Designing a minibinder against a putative quinol monooxygenase

A tryptophan on one of the target's helices is the most distinctive residue of this site, its broad aromatic ring keeping company with an arginine, a glutamate and a methionine. The target is a putative quinol monooxygenase from Azovibrio restrictus, possibly a single domain of it, and the binder is a helical protein of 83 residues. All structures and binding outcomes here are computed, and none is supported by experiment.

Target sequence: MMLLWVELQARPGAGDQLADLLAGLAQQAGSEPGVLFYAVHRQQADQNALVLYELYRDRAAWETHMALPAVQAVLQQFDALLMQPPRLVFCDPLAWSGPGPLPFSR

Starting binder: SEEEIRERAAEALSRRIAKKKGVSLEKAREVIKKAKKLFDSGNWDAGQELVEKEFGEEAAKAATAYFTLIKYYNPEVALELLQ

Structure prediction before any mutation:
């Protein structure tokens, strides 16, 4: 499993547009068998600051996600919407808790 | 420079493809150099198709993913992931 923590800072006035685009990425991720969890968060103190948690089965699943045309189309809008490139942190999951193996388990 | 990072990423990706697909490093470098020119000019579909034709879908997805990371995210992170 491979976890990405992603921080995105929208330009002033672009926070809602960015949030809508990222929600579309989360919806796309729901159709990808290699994406185990994909969540979009808005920071409470900054309407233009968003955080993603992205959990992939493996690196190949992340590579597949990044190469999808629908994902590429959203990423192409980043120059217009973001103050700077996103900050990425690649993580190895160590421990977690919750209902079932992951939050989306039923 | 960003161009220097792109060239180093192209080399790292070429080495990964050669190792994984059992093709010569020289062949991998040749194909990835052509794909890089297509990606740099915004011809993402053509670049992905070129790599897919030569090395298959997995290699094409990897090439597209890492050059996308360089373009829209942080180029240095792409190198870290390829090393």
């Amino acid at each position: 499993m491979m976890l990405l923590w992603v921080e995105l800072q929208a330009r002033p006035g672009a926070g809602d547009q960015l949030a809508d685009l990222l929600a579309g990425l989360a919806q796309q991720a729901g159709s990808e068998p290699g994406v185990l969890f994909y969540a979009v968060h808005r920071q409470q103190a900054d309407q233009n600051a968003l955080v993603l948690y992205e959990l992939y089965r493996d690196r190949a699943a992340w590579e597949t996600h990044m190469a999808l045309p629908a994902v590429q189309a959203v990423l192409q809008q980043f120059d217009a919407l973001l103050m700077q490139p996103p900050r990425l942190v690649f993580c190895d999951p160590l421990a977690w808790s919750g209902p079932g193996p992951l939050p989306f388990s039923r | 420079s960003e161009e220097e990072i792109r060239e180093r990423a192209a080399e790292a990706l070429s080495r990964r493809i050669a190792k994984k697909k059992g093709v010569s490093l020289e062949k991998a470098r040749e194909v990835i150099k052509k794909a890089k020119k297509l990606f740099d000019s915004g011809n993402w579909d053509a670049g992905q198709e070129l790599v897919e034709k030569e090395f298959g879908e997995e290699a094409a997805k990897a090439a597209t993913a890492y050059f996308t990371l360089i373009k829209y995210y942080n180029p240095e992170v792409a190198l870290e992931l390829l090393q």

The tryptophan is W62, and its neighbors are R59, E63 and M66. The binder lays its fourth helix against this region, while the following loop and fifth helix reach the target's F78, L88 and F90. Each variant is made from, and compared with, the best design so far, called the template. Edits always refer to the binder.

We begin with K61N, in the fourth helix, where the lysine rests against the target's T64 and A67. The variant is a better predicted binder and becomes the template. Asparagine keeps those contacts, adds the target's E63 and hydrogen bonds to its T64. A short amide probably suits the nearby threonine hydroxyl better than a long, flexible lysine does.

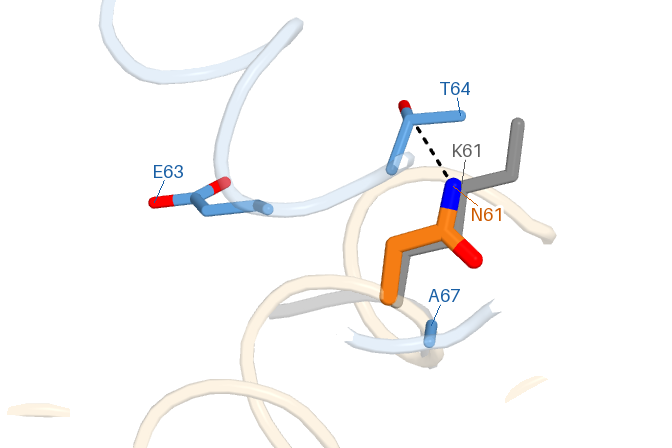
K61N, with the old side chain in gray, the new one in orange and the target's E63, T64 and A67 in blue. Only one of the repeated predictions is pictured each time, with dashes for its possible hydrogen bonds; some don't hold up in repeat predictions, and the text doesn't count them.

The next variant combines N61H with T68F. The asparagine has the contacts just described, and T68, further along the helix, touches the target's M66 and hydrogen bonds to Q72. Predicted binding is much weaker. Histidine preserves the contacts at 61, but phenylalanine trades its position's partners for the target's L75, and the binder's Y72 and Y73 lose some of their packing. The large ring may be displacing its neighbors, though the edits are not tested separately.

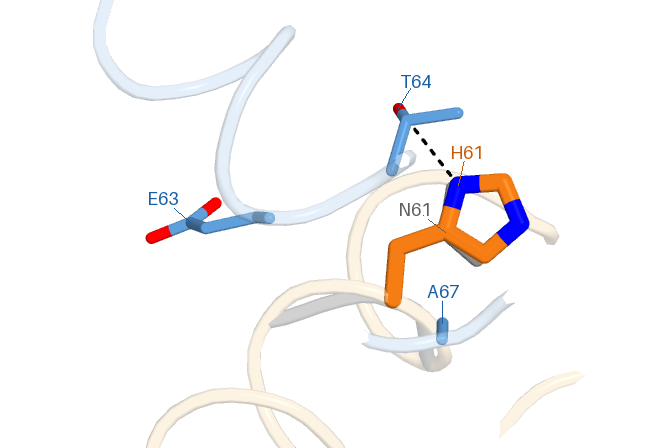
N61H beside the target's E63, T64 and A67.

Consider A62V with E80I. The binder's A62 only grazes the target's E63, and E80, in the fifth helix, has no lasting contact. The pair is expected to hurt badly. Valine now lies against E63 and isoleucine stays out of the interface, while the binder's L69 and L81 both leave the target's W62. Extra bulk may shift the helix off the tryptophan.

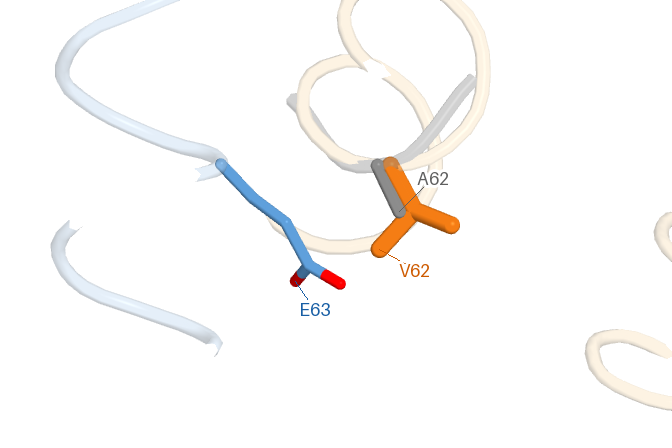
A62V next to the target's E63.

T68V replaces the threonine that bonds to the target's Q72, and L82R replaces a fifth-helix leucine with no steady partner. The result is a far poorer predicted binder. Valine touches the target's M66 and Q72 but has no hydroxyl to bond with, and arginine brushes the like-charged R59. The binder's Y66 also loses E63. Either the missing hydrogen bonds or charge repulsion could be responsible.

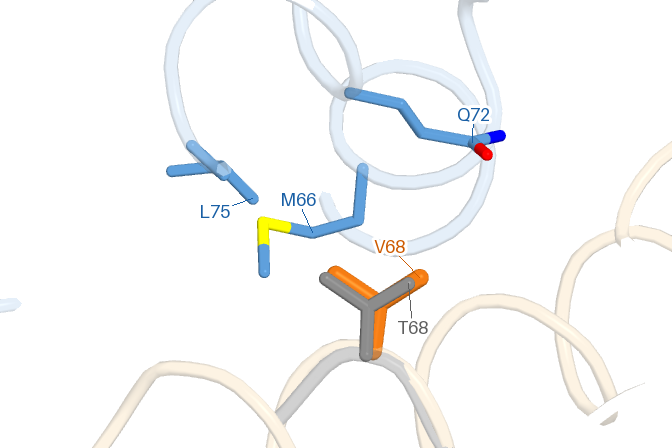
T68V among the target's M66, Q72 and L75.

A65P and Y66I alter the middle of the fourth helix. The alanine nestles against the target's W62, E63 and M66, while the tyrosine touches W62 and E63 and hydrogen bonds to R59 and E63. The predicted effect is strongly negative. Proline retains the alanine's partners, but isoleucine holds none, and the binder's N61 loses its hydrogen bond. Proline tends to distort a helix, and isoleucine lacks tyrosine's reach and hydroxyl, so both are plausible causes.

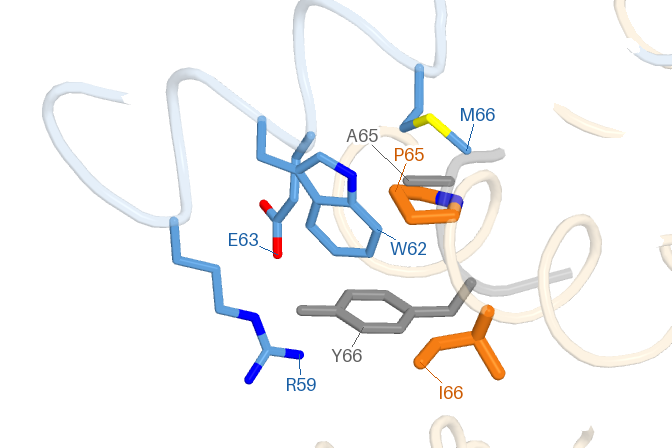
A65P and Y66I facing the target's R59, W62, E63 and M66.

V77T changes a fifth-helix valine that leans on the target's F90. Predicted binding is essentially unchanged, and the template stays. Threonine touches the same ring, presumably because its branched shape resembles valine's.

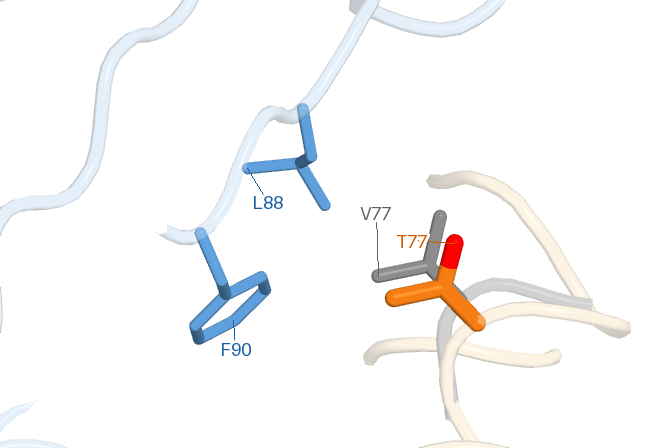
V77T near the target's L88 and F90.

In the loop before that helix, N74G removes a side chain that only skims the target's P86. This edit is expected to hurt. Glycine has no stable contact, and the binder's adjacent Y73 loses the target's F78. A more flexible loop may hold that aromatic ring less well.

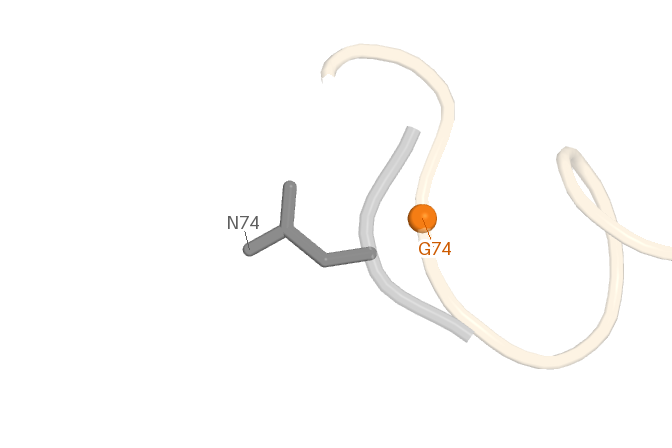
N74G, with no target residue close enough to be drawn.

Now take Q48K with Y73F. Q48, in the third helix, hardly reaches the target's A67, while Y73 sits among its M66, L75, F78, P86 and L88. Predicted binding is stronger, and both edits enter the template. Lysine lies against A67 and hydrogen bonds to its backbone. Phenylalanine keeps the tyrosine's partners without bringing a hydroxyl into their nonpolar company. Both changes make chemical sense, and this comparison cannot divide the credit.

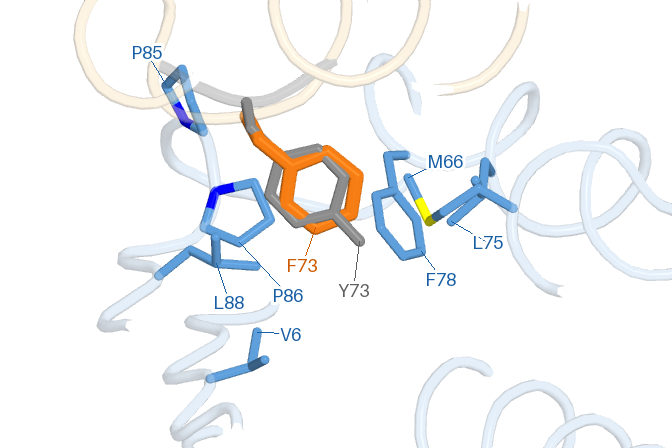
Y73F amid the target's V6, M66, L75, F78, P85, P86 and L88.

N61W replaces the asparagine bonded to the target's T64, and F73Y returns a hydroxyl to the ring in that nonpolar patch. This variant is a much poorer predicted binder. Tryptophan gives up the hydrogen bond and the target's E63, tyrosine loses M66 and L75, and the binder's Y72 also leaves L75. Earlier templates accommodate tyrosine at 73, so the bulky tryptophan may be contributing by shifting the helix.

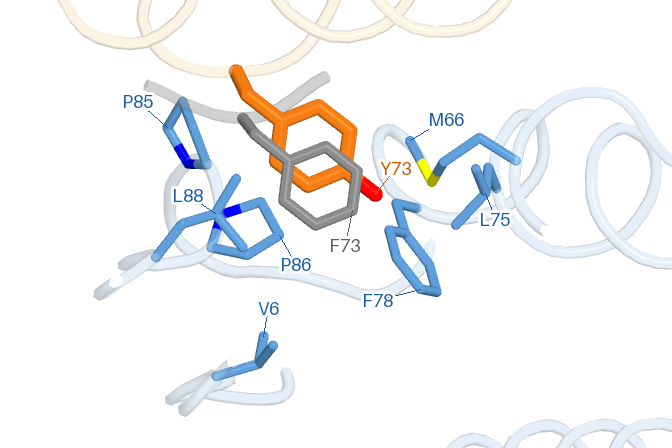
F73Y with the target's V6, M66, L75, F78, P85, P86 and L88.

E57P changes a fourth-helix residue that has no regular contact with the target. The predicted effect is neutral, and the edit is not kept. Proline makes no contact either. It is probably tolerated because it lies near the start of the helix, where its ring disturbs the backbone least.

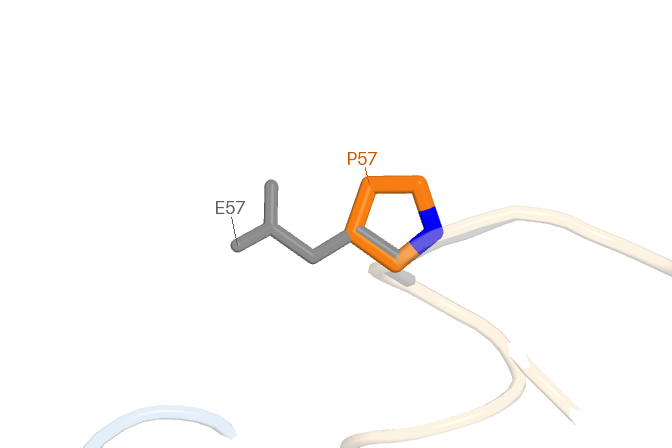
E57P, where no target residue lies near enough to be shown.

K48F and N61F put aromatic rings in place of the residues that hydrogen bond to the target's A67 backbone and T64, respectively. Together they are expected to hurt. Both rings still touch their predecessors' partners, but neither can supply the hydrogen bond. Nonpolar contact alone seems a poor substitute along this edge of the site.

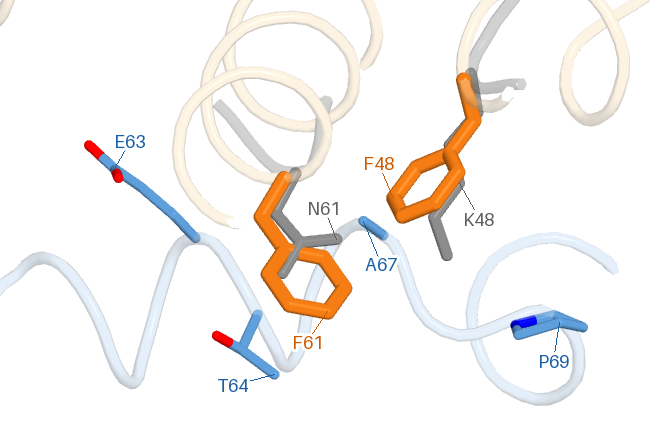
N61F and K48F beside the target's E63, T64, A67 and P69.

W44Q changes a third-helix tryptophan that grazes the target's Q72 and Q76, and N61L changes the asparagine lying against its E63, T64 and A67. Predicted binding is weaker. Glutamine gains a hydrogen bond to Q76, but leucine makes only glancing contact, the binder's K48 loses its backbone bond, and its L81 leaves the target's R59. These losses apparently outweigh the gain.

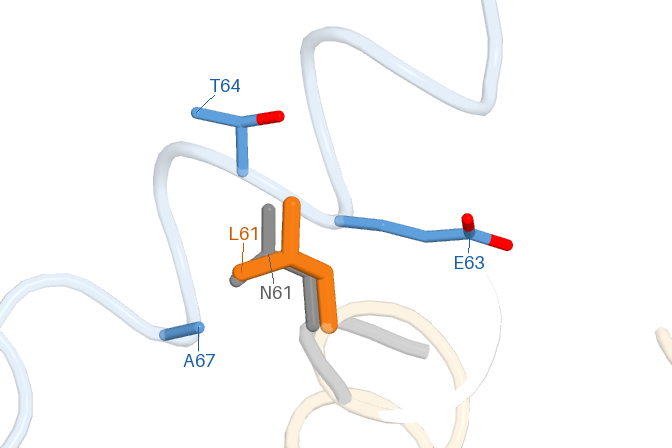
N61L by the target's E63, T64 and A67.

K48Q and N61K restore the starting residues at the positions bonded to the target's A67 backbone and T64. The predicted effect is negative. Both hydrogen bonds disappear, and glutamine scarcely reaches A67. Since the binder's F73 is still present, that residue alone does not account for the template's advantage over the start.

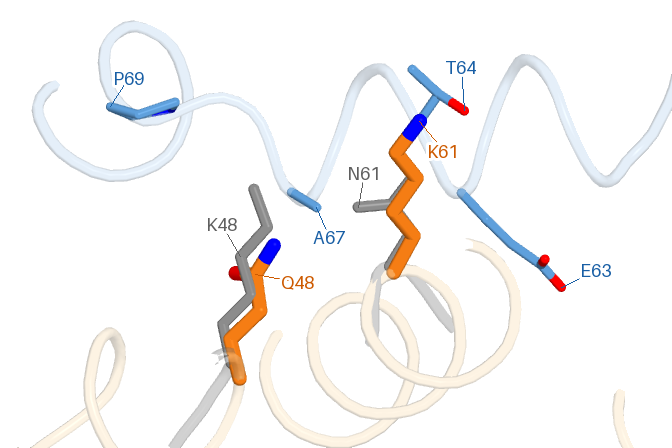
N61K and K48Q near the target's E63, T64, A67 and P69.

T68S is paired with V77T. The threonine touches the target's M66 and bonds to Q72, and the valine rests on F90. The pair is expected to help, and both edits are carried forward. Serine keeps the hydrogen bond while giving up M66, T77 stays on F90, and the binder's L81 leaves the target's W62. V77T alone was neutral in an earlier template, which points toward serine. A smaller side chain may let the helix settle more comfortably, although no added contact explains the gain.

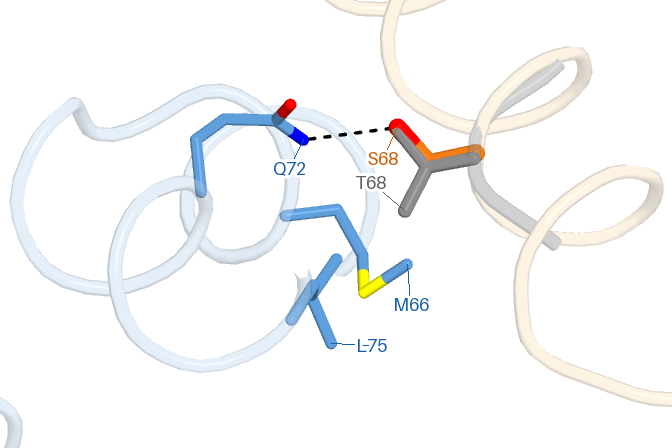
T68S alongside the target's M66, Q72 and L75.

A65P returns with Y66H, replacing the alanine set against the target's W62, E63 and M66 and the tyrosine bonded to R59 and E63. Predicted binding is far weaker. Proline again keeps its neighbors, histidine merely brushes R59, and the binder's T77 loses F90. Histidine seems too short to stand in for tyrosine, but proline accompanies both replacements at 66, so their costs cannot be separated.

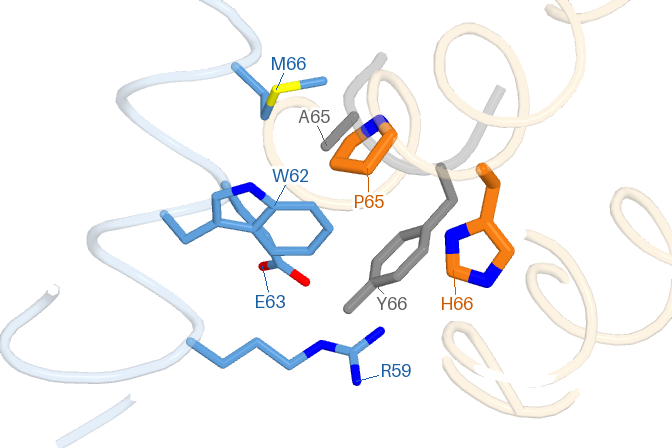
A65P and Y66H opposite the target's R59, W62, E63 and M66.

N61V and A65V replace the asparagine bonded to the target's T64 and the alanine beside its W62, E63 and M66. This is a poorer predicted binder. V61 loses the threonine altogether, and V65 adds the target's A67, from which the binder's K48 withdraws. Branched side chains may crowd this stretch while depriving it of hydrogen bonds.

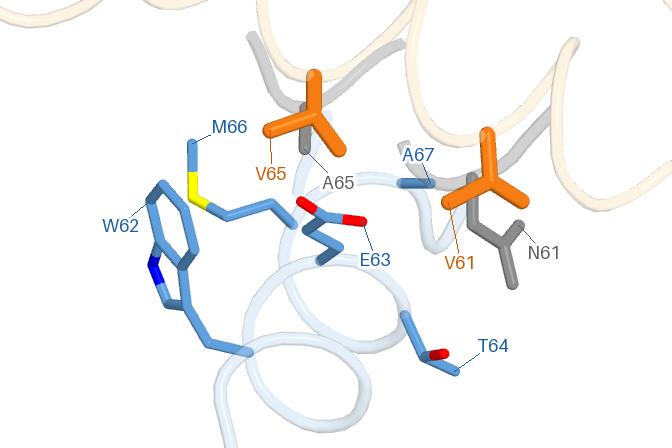
A65V and N61V against the target's W62, E63, T64, M66 and A67.

A65H and S68I enlarge the alanine touching the target's W62, E63 and M66 and the serine bonded to Q72. The predicted effect is severely negative. No reliable binding arrangement emerges, so new contacts cannot be assigned. Crowding at closely fitted positions is a reasonable guess.

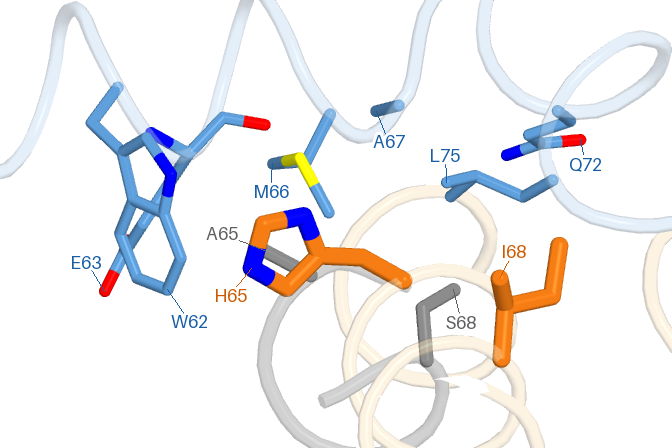
A65H and S68I with the target's W62, E63, M66, A67, Q72 and L75.

The best design carries Q48K, K61N, T68S, Y73F and V77T. It is a far better predicted binder than the start, and its interface is modelled with confidence.

Final binder: SEEEIRERAAEALSRRIAKKKGVSLEKAREVIKKAKKLFDSGNWDAGKELVEKEFGEEAANAATAYFSLIKYFNPETALELLQ

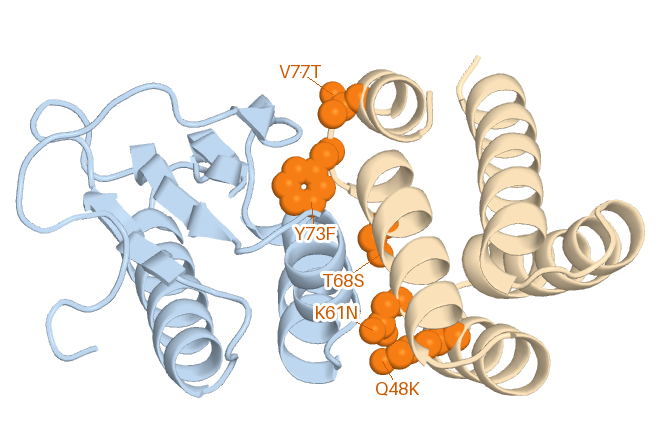
The final complex, with the target in pale blue, the binder in pale orange and side chains that differ from the start as orange spheres.

For this target, the predictions favor a close-fitting helix with well-placed polar groups. They favor asparagine at binder position 61 for the target's T64, lysine at 48 for its A67 backbone and a small hydroxyl side chain at 68 for its Q72. Around the target's W62, the favored arrangement keeps alanine at 65, leucine at 69 and tyrosine at 66, which also bonds to R59 and E63. The binder's R16, never edited, adds a salt bridge to E63.

On the nonpolar side, the favored design sets its Y72 against the target's L75 and Q76, and its F73 among L75, F78, P86 and L88. Valine or threonine at 77 serves for the target's F90, with the binder's L81 bridging F90 and R59. The predictions discourage glycine at 74 and, with the caution that the evidence comes from paired edits, proline at 65, extra bulk at 62, 65 or 68, and nonpolar replacements for the side chains that form hydrogen bonds.